# Antibody interface mutations against a DUF2188 protein

## The target and its binding site

The target was a DUF2188 domain-containing protein from Rhodanobacteraceae, and the sequence used may represent a single domain. The site ran from a strand through a loop and along a helix bearing both acidic and basic side chains. All structures and binding changes described here came from computational predictions, and none was measured.

Target sequence: MVVYTLKQADDGQWSICRLGMPLFTQMQLSPAIKLAREVARDEHHRNGQPTSVEMRGLGSLMRLAHFDRAAGTTAA

Starting antibody Fv: VH: EVQLVESGGGLVQPGGSLRLSCAASGFTSSNYAMSWVRQAPGKGLEWVATILQPLGVTYYLDSVKGRFTISRDSSKNTLYLQMNSLRAEDTAVYYCAPRHNLAFAYWGQGTLVTVSS VL: DIQMTQSPSSLSASVGDRVTITCKASQNIDDYLAWYQQKPGKAPKTLIYLASSLHTGVPSRFSGSGSGTDFTLTISSLQPEDFATYFCLQTDGYPYTFGQGTKVEIK

Here is the predicted structure of the unmutated complex.
């Protein structure tokens, strides 16, 4: 499963990371969530791999989206 | 300093082809969704295409889908728009516009494409 | 497609006037709206993103407000360099769509 992670930098801006690698940086939270869901969905459609979008909270991860089937569930 | 330089515009007959280029510097283009936006003379702005880097996912305006191909060369930090089967309605200034935070953050000066018999 | 309707299509104003331009979306687009300024023969310039956030280097006399379907660009005290055409843009969904533009002219 491919996981996209939203991480907040020290300056308060957000990054979208795929497998620990930052792809998009210096973003506001709402656009970052929207873009992460977009790229996760498109990766799933292209290669069939399950994908998810997660955000790091204090002591936990919050799943924001998950794609694993043609009729898959999108979380919000 | 962010710089975007479009090139490759010109006069072409209907049915012809052109390839537009946008040379980008002063930012890491892999951090932006790269886009083309056009403006017909005396008219408003129209989004044409977007590519999400580095994944290579593309989106197109319906009227150009199948005729235009957006692409990039990461080694040259250059965005392309291959335009085939050109029509008079494609006549416009074409801007290279990186998208950041769901807005076009920067704009090039544009390159003019004229499709005329 | 999401249709964006600007009002007015044009206006005449004097230096120092307060100018208000509105943009209405055909459906809820949350705050995924940007404002652009364009002078004749020039590329557009980014003013506002996310409905109300001022782009770097944009004078504080520009402000944006609204969410959902109704959005406003305000110029609190019009300056000579502000005579231009203004466009809104929605980025909630593809295809991204612009408003038709509002031309601000000197009175």
């Amino acid at each position: 499963m491919v996981v996209y992670t939203l991480k907040q930098a020290d300056d308060g801006q957000w990054s979208i990371c795929r497998l620990g690698m930052p792809l998009f940086t210096q973003m506001q939270l709402s656009p970052a969530i929207k873009l992460a869901r977009e790229v996760a969905r498109d990766e799933h459609h292209r290669n069939g791999q399950p994908t998810s979008v997660e955000m790091r909270g204090l002591g936990s991860l919050m799943r924001l989206a998950h794609f694993d089937r043609a009729a898959g569930t999108t979380a919000a | 300093e962010v710089q975007l330089v479009e090139s490759g515009g010109g006069l072409v007959q209907p049915g012809g082809s052109l390839r537009l280029s946008c040379a980008a510097s002063g930012f890491t283009s892999s951090n932006y969704a790269m886009s083309w936006v056009r403006q017909a003379p005396g008219k408003g702005l129209e989004w044409v295409a977007t590519i999400l880097q580095p994944l290579g996912v593309t989106y197109y305006l319906d009227s150009v889908k199948g005729r235009f191909t957006i692409s990039r060369d990461s080694s040259k930090n250059t965005l392309y728009l291959q335009m085939n089967s050109l029509r008079a309605e494609d006549t416009a200034v074409y801007y290279c516009a990186p998208r950041h935070n769901l807005a076009f953050a920067y704009w090039g000066q544009g390159t003019l494409v004229t499709v005329s018999s | 497609d999401i249709q964006m309707t600007q009002s007015p299509s044009s206006l005449s104003a004097s230096v120092g006037d307060r100018v208000t331009i509105t943009c209405k979306a055909s459906q809820n687009i949350d705050d995924y709206l940007a404002w652009y300024q364009q002078k004749p023969g020039k590329a557009p310039k980014t003013l506002i993103y996310l409905a109300s956030s001022l782009h770097t280097g944009v004078p504080s006399r520009f402000s944006g407000s609204g969410s959902g379907t109704d959005f406003t660009l305000t110029i609190s005290s019009l300056q000579p360099e502000d005579f231009a055409t203004y466009f809104c843009l929605q980025t909630d969904g593809y295809p991204y769509t612009f408003g038709q533009g509002t031309k601000v002219e000197i009175k």

The prefixes H: and L: mark the antibody's heavy and light chains, and residues without a prefix belong to the target. Numbering is sequential along each chain and follows no antibody scheme.

In the starting model, CDR-H2 lay against Leu23 and the helix from Leu35 to Arg46. CDR-H3 followed the loop from Gln26 to Gln28 onto Pro31 and Lys34, and its H:Arg99 formed a salt bridge with Glu38. The light chain met Gln28, Ser30, Pro31, Lys34 and Glu38. Each round mutated the best design so far, called the template, and was compared with it.

## CDR-H2 along the helix

In round 1, the H:Y59L variant was built from the starting design and was predicted to be much the weaker binder. H:Tyr59 had packed against Glu38 and hydrogen-bonded to Asp42. The variant could not be placed reliably on the target, so its contacts were unknown. Leucine has no hydrogen-bonding group on its side chain, which probably made it a poor neighbor for these carboxylates.

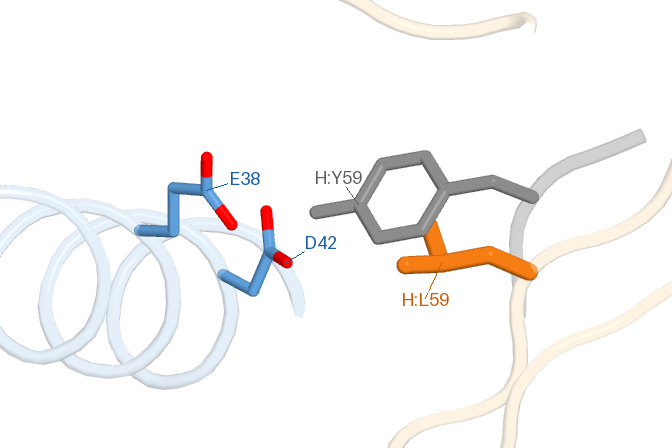
H:Y59L is shown near Glu38 and Asp42, with the old side chain gray, the new one orange and target residues blue. In every panel, a dashed line is a polar contact in that particular model; some don't hold up in repeat predictions, and the text doesn't count them.

The predicted effect of H:L55E in round 2 was a large loss of binding. H:Leu55 had only grazed Tyr4, Val39 and Arg46, and the variant yielded no dependable pose. Glutamate might have paired with Arg46, but it also brought a negative charge toward a helix carrying Asp42 and Glu43. Repulsion, or the cost of partly burying that charge, may have dominated.

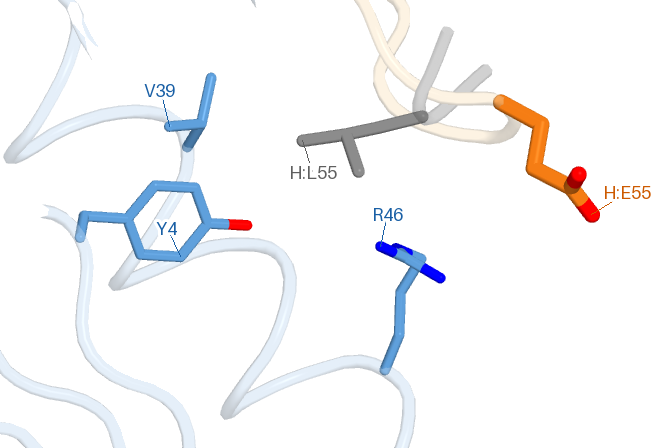
H:L55E is shown with Tyr4, Val39 and Arg46, the variant laid onto the template's pose.

## CDR-H1, CDR-H3 and the light chain

Round 3 tested H:S30T/H:R99Y/L:Y49R, and predicted affinity fell sharply. H:Ser30 had made marginal contact with Leu23 and Phe24, as had the framework residue L:Tyr49 with Gln28. H:Arg99 had supplied the salt bridge to Glu38, which tyrosine cannot form. That loss was a plausible cause, but the mutations were not separated and the variant's pose was uncertain.

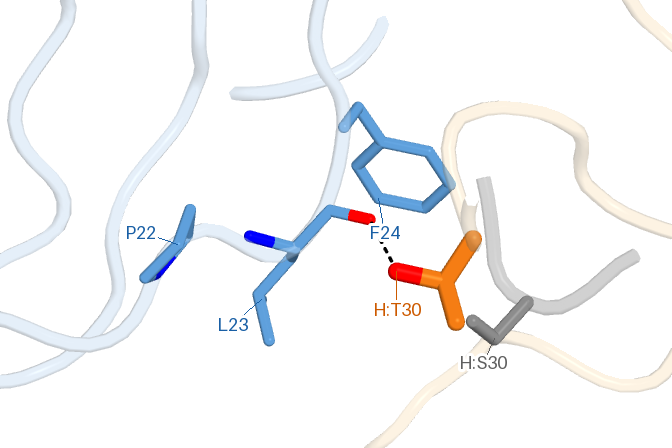
H:S30T is shown beside Pro22, Leu23 and Phe24.

In round 4, H:A33P/H:L102M/H:A103P was predicted to bind more loosely than the template. Neither alanine had touched the target consistently, whereas H:Leu102 had packed against Pro31 and Lys34. No reliable complex emerged. Proline restricts the backbone and methionine is more flexible than leucine, so CDR-H3 may have shifted, although no single mutation could be blamed.

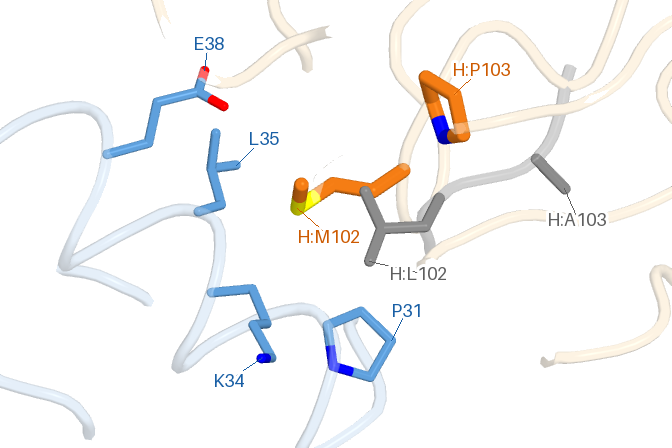
H:L102M/H:A103P is shown with Pro31, Lys34, Leu35 and Glu38.

The H:Y32W variant of round 5 was predicted to be neither stronger nor weaker than the template. Tryptophan only brushed Phe24, just as tyrosine had, so the larger ring apparently found little extra surface to cover. Elsewhere, H:Leu55 came to rest against Leu23, without an evident benefit.

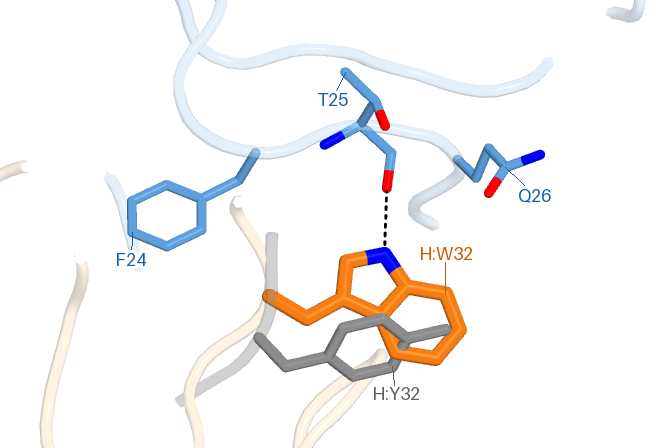
H:Y32W is shown near Phe24, Thr25 and Gln26.

The expected effect of L:Y49H in round 6 was to leave binding about the same. Both rings at this framework position made only glancing contact with Gln28, consistent with a peripheral role. H:Asn31 gained a hydrogen bond to Gln26 and H:Leu55 packed against Leu23, but these distant changes were not enough to replace the template.

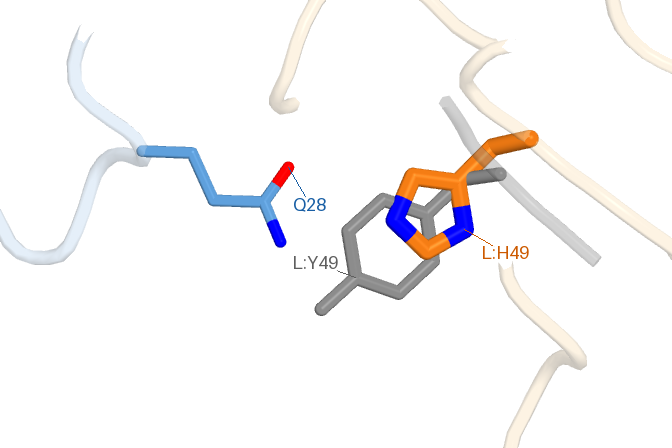
L:Y49H is shown beside Gln28.

For H:S30G/H:L102V/L:Y94E in round 7, predicted affinity dropped steeply. H:Ser30 had been peripheral, but H:Leu102 had covered Pro31 and Lys34, and L:Tyr94 in CDR-L3 had both packed against and hydrogen-bonded to Glu38. The variant had no trustworthy pose. Valine offered less reach, and glutamate would have faced the like charge of Glu38; either could have contributed.

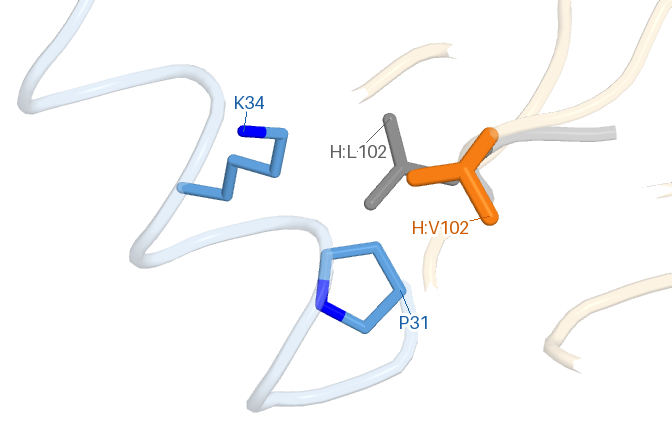
H:L102V is shown with Pro31 and Lys34.

Round 8 introduced H:N101S, which was modelled as a looser binder than the template. H:Asn101 in CDR-H3 had lain against Met27, Gln28 and Pro31 and hydrogen-bonded to the Gln28 backbone. The variant's position on the target was unresolved. Serine is also polar, but it was probably too short to provide the same packing and hydrogen bond together.

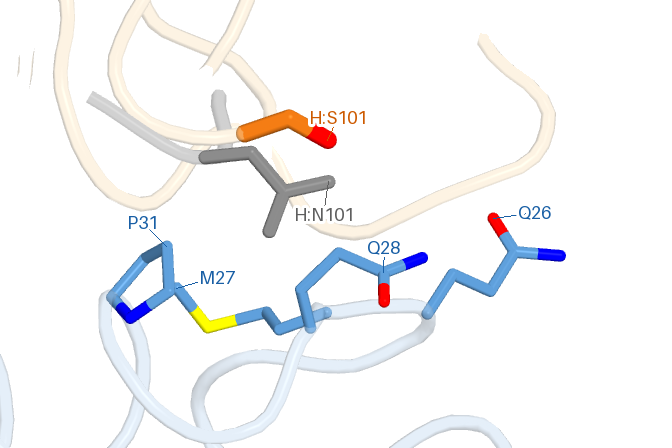
H:N101S is shown with Gln26, Met27, Gln28 and Pro31, the variant laid onto the template's pose.

## CDR-H2 positions 52, 55 and 59

In round 9, the H:L55F variant was built from the unchanged starting design and was predicted to be the stronger binder. Where leucine had grazed Tyr4, Val39 and Arg46, phenylalanine packed against Arg18, Glu43 and Arg46. An aromatic face can lie along the carbon stems of long charged side chains and interact favorably with arginine. This suggested a patch better suited to a broad, neutral ring than to the glutamate tried earlier. The variant became the template.

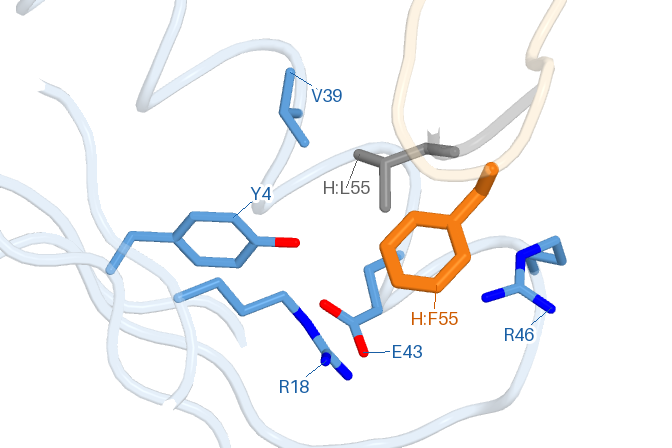
H:L55F is shown among Tyr4, Arg18, Val39, Glu43 and Arg46.

The computed effect of H:L52Y in round 10 was much weaker binding. H:Leu52 had fitted against Leu35, Glu38 and Val39 on the helix face, and the variant could not be positioned with confidence. Tyrosine's longer, rigid side chain probably crowded a space that leucine already filled.

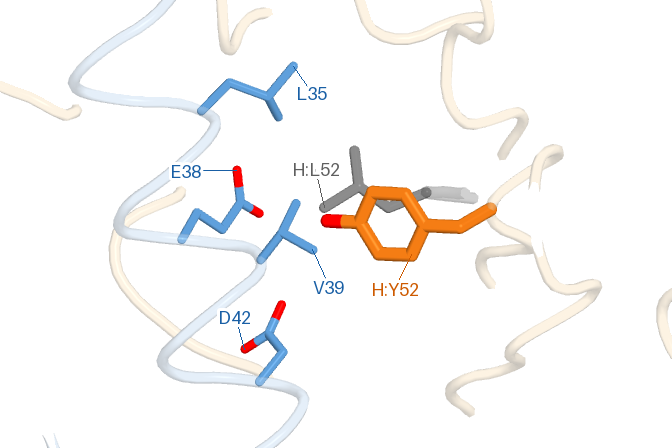
H:L52Y is shown with Leu35, Glu38, Val39 and Asp42.

With H:Y59I in round 11, predicted affinity went down. In the current template, H:Tyr59 hydrogen-bonded to Glu38 and Asp42, whereas isoleucine scarcely reached Glu38. A new hydrogen bond from H:Gln53 to the Leu23 backbone did not compensate. As with leucine, a purely aliphatic side chain appeared unsuited to this acidic surface.

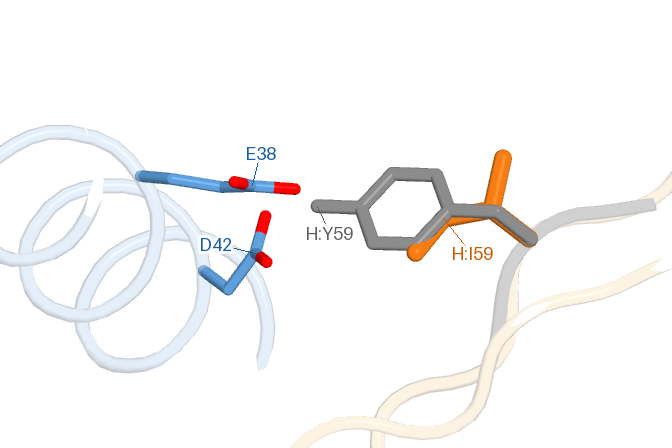
H:Y59I is shown near Glu38 and Asp42.

In round 12, H:Y59H was predicted to be indistinguishable from the template. Histidine lost the hydrogen bond to Glu38 but kept the one to Asp42. Together with the leucine and isoleucine results, this suggested that a polar partner for Asp42 mattered more than tyrosine itself. The template retained H:Tyr59.

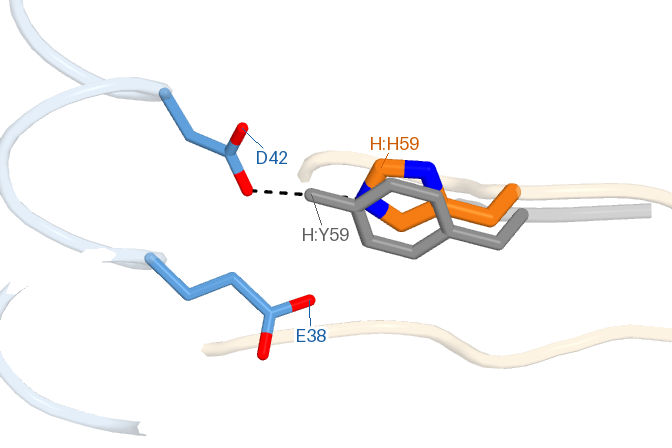
H:Y59H is shown with Glu38 and Asp42.

## CDR-H3 and its neighboring loops

The H:N101W variant of round 13 was predicted to bind more weakly than the template. Asparagine's contacts with Met27, Gln28 and Pro31 disappeared, and the antibody adopted a different pose. There, tryptophan packed against Lys34 and its backbone hydrogen-bonded to Glu38. The indole was probably too bulky for the original site. With serine also disfavored, this position seemed to depend on asparagine's size as well as its polarity.

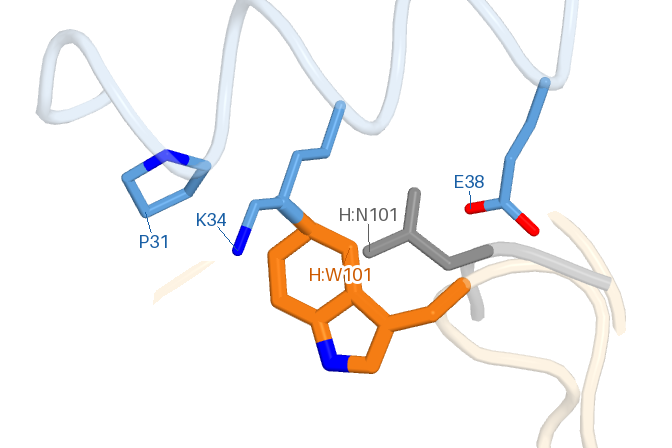
H:N101W is shown with Pro31, Lys34 and Glu38, the earlier binder laid onto the new pose.

The predicted effect of H:L102Y in round 14 was a large gain in binding. Tyrosine preserved leucine's packing against Pro31 and Lys34 and extended it to Leu35. It also hydrogen-bonded to Glu38 and to the backbone of Lys34 and Leu35. Nearby, L:Tyr32 gained packing against Pro31 and a hydrogen bond to the Ser30 backbone. A ring tipped with a hydroxyl apparently served both the nonpolar and polar parts of the helix. This variant, which retained H:Phe55, became the template.

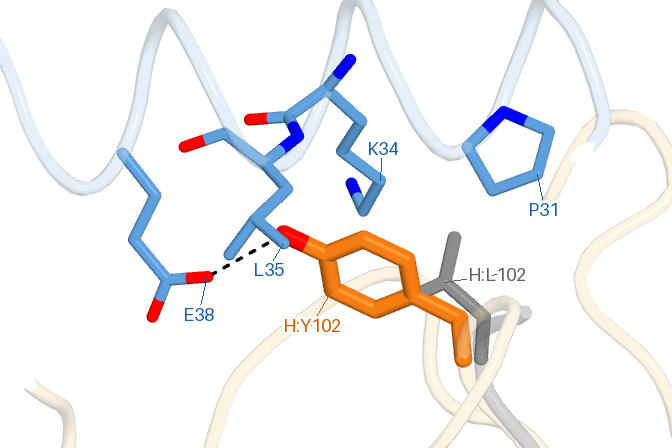
H:L102Y is shown with Pro31, Lys34, Leu35 and Glu38.

Round 15 combined H:Y32N/L:Y32V/L:T91L, and predicted affinity fell substantially. L:Val32 in CDR-L1 still packed against Lys34 but lacked the tyrosine's contact with Pro31 and its hydrogen bond to the Ser30 backbone. L:Leu91 remained as marginal to Lys34 as threonine had been. H:Asn32 packed against Phe24 and Leu35, where tyrosine had only brushed Phe24, and H:Ser29 gained a hydrogen bond to Thr25. The lost light-chain contacts offered the most plausible explanation, although L:Y32V was not tested alone.

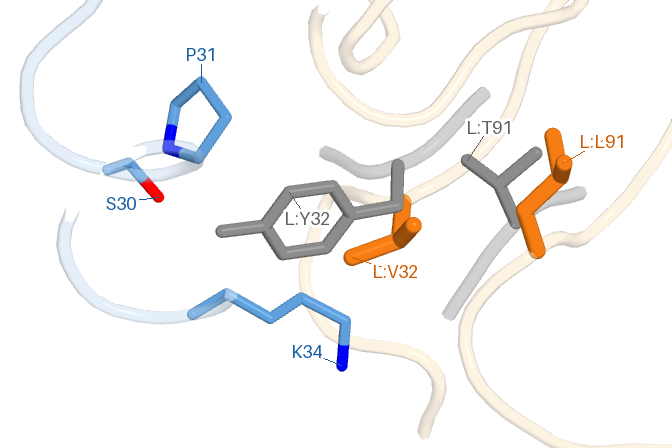
L:Y32V/L:T91L is shown with Ser30, Pro31 and Lys34.

In round 16, H:S30A/H:N101D/H:Y102T was predicted to be far looser than the template. H:Ser30 had held no persistent contact, but the other mutations altered the center of the interface. Aspartate lacks the amide with which H:Asn101 may have donated a hydrogen bond to the Gln28 backbone. Threonine was unlikely to span Pro31 to Glu38 as H:Tyr102 had. These effects could not be separated, and no reliable pose was obtained.

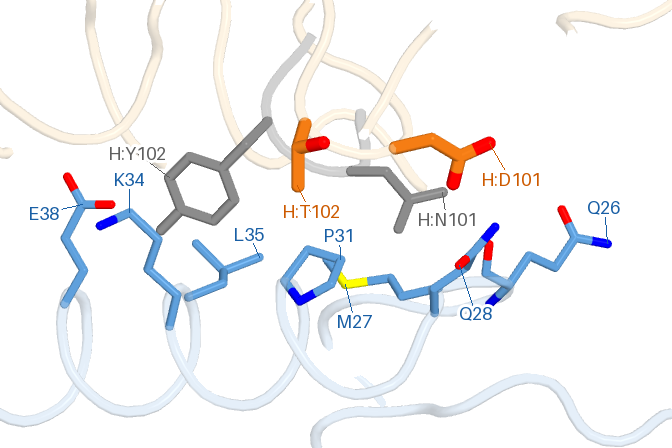
H:Y102T/H:N101D is shown with Gln26, Met27, Gln28, Pro31, Lys34, Leu35 and Glu38, the variant laid onto the template's pose.

## Around Phe24, Glu38 and Asp42

The H:A33P/H:Y59K/L:D30E variant of round 17 was predicted to be a stronger binder than the template. H:Pro33 packed against Phe24, where alanine had made no lasting contact. H:Lys59 replaced tyrosine's hydrogen bond to Asp42 with a salt bridge, consistent with the earlier preference for a polar partner. L:Glu30, like the aspartate before it, had no stable target contact, while H:Leu52 and H:Pro54 lost their packing against Val39.

The new packing and the salt bridge were both plausible contributors, but neither was isolated. H:A33P had also appeared in the weaker-predicted combination of round 4, so its own effect remained uncertain. All three mutations entered the template.

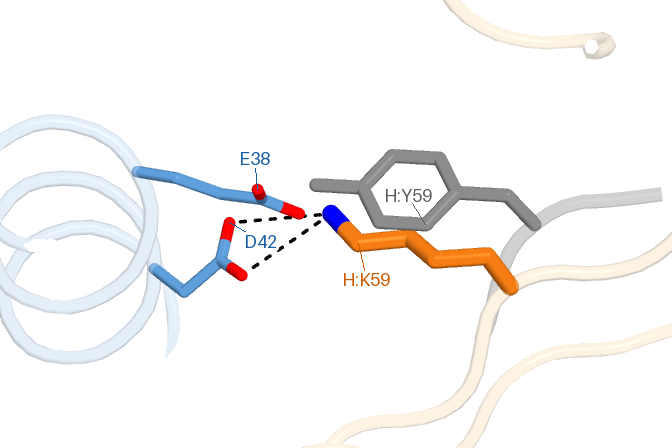
H:Y59K is shown with Glu38 and Asp42.

The expected effect of H:Y102R in round 18 was weaker binding. Arginine kept the packing against Pro31 and Lys34 and formed a salt bridge with Glu38, but it brought a positive charge close to Lys34. It lost tyrosine's packing against Leu35 and its hydrogen bonds to the helix backbone. H:Pro33 gained contact with Leu35, while H:His100 lost Met27 and L:Tyr32 lost its contacts with Pro31 and the Ser30 backbone. Repulsion and a poorer fit probably outweighed the salt bridge, and H:Tyr102 was retained.

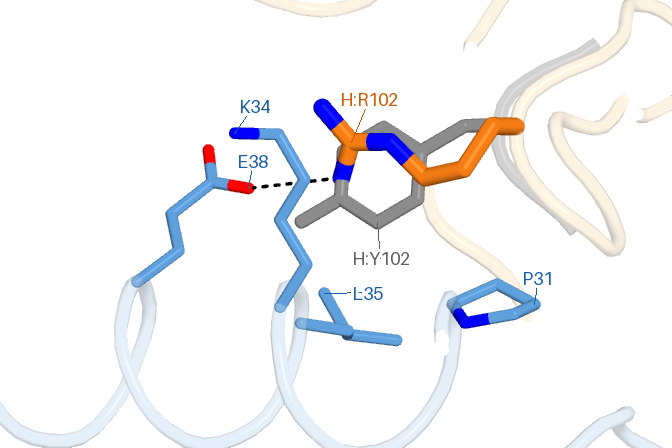
H:Y102R is shown with Pro31, Lys34, Leu35 and Glu38.

## The final interface

The best design was the round 17 template, which carried H:A33P/H:L55F/H:Y59K/H:L102Y/L:D30E. Its interface was modelled with confidence, and it was predicted to bind far more strongly than the starting antibody.

Final antibody Fv: VH: EVQLVESGGGLVQPGGSLRLSCAASGFTSSNYPMSWVRQAPGKGLEWVATILQPFGVTKYLDSVKGRFTISRDSSKNTLYLQMNSLRAEDTAVYYCAPRHNYAFAYWGQGTLVTVSS VL: DIQMTQSPSSLSASVGDRVTITCKASQNIEDYLAWYQQKPGKAPKTLIYLASSLHTGVPSRFSGSGSGTDFTLTISSLQPEDFATYFCLQTDGYPYTFGQGTKVEIK

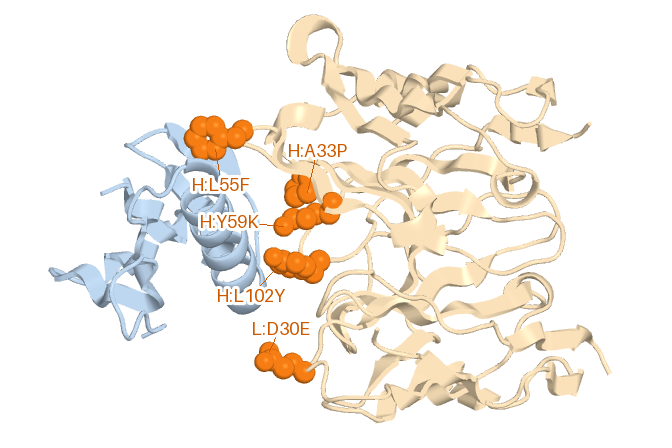
The whole final complex is shown with the target pale blue, the binder pale orange and the side chains that differ from the start as orange spheres.

## What the target wants from a binder

The predictions favored aromatic side chains at particular sites. The strongest case was H:Tyr102, which covered the helix from Pro31 to Glu38 with both packing and hydrogen bonds. H:Phe55 suited the patch formed by Arg18, Glu43 and Arg46. Added bulk was disfavored at H:Leu52 on the helix face and at H:Asn101, whose compact amide reached the Gln28 backbone.

They also favored a hydrogen-bond donor or positive charge at heavy-chain position 59, opposite Asp42. Glu38 was engaged by H:Arg99 and L:Tyr94, and the start of the helix by L:Tyr32; these appeared worth keeping, although they were mutated only in combinations. The contacts of H:Pro33 with Phe24, H:His100 with Gln26 and L:Asp92 with Lys34 were part of the final model but were not tested individually.

The changes to avoid, according to the predictions, were leucine or isoleucine opposite Asp42, glutamate at heavy-chain position 55, serine or tryptophan in place of H:Asn101, and arginine in place of H:Tyr102, where a charge that suited Glu38 also lay beside Lys34.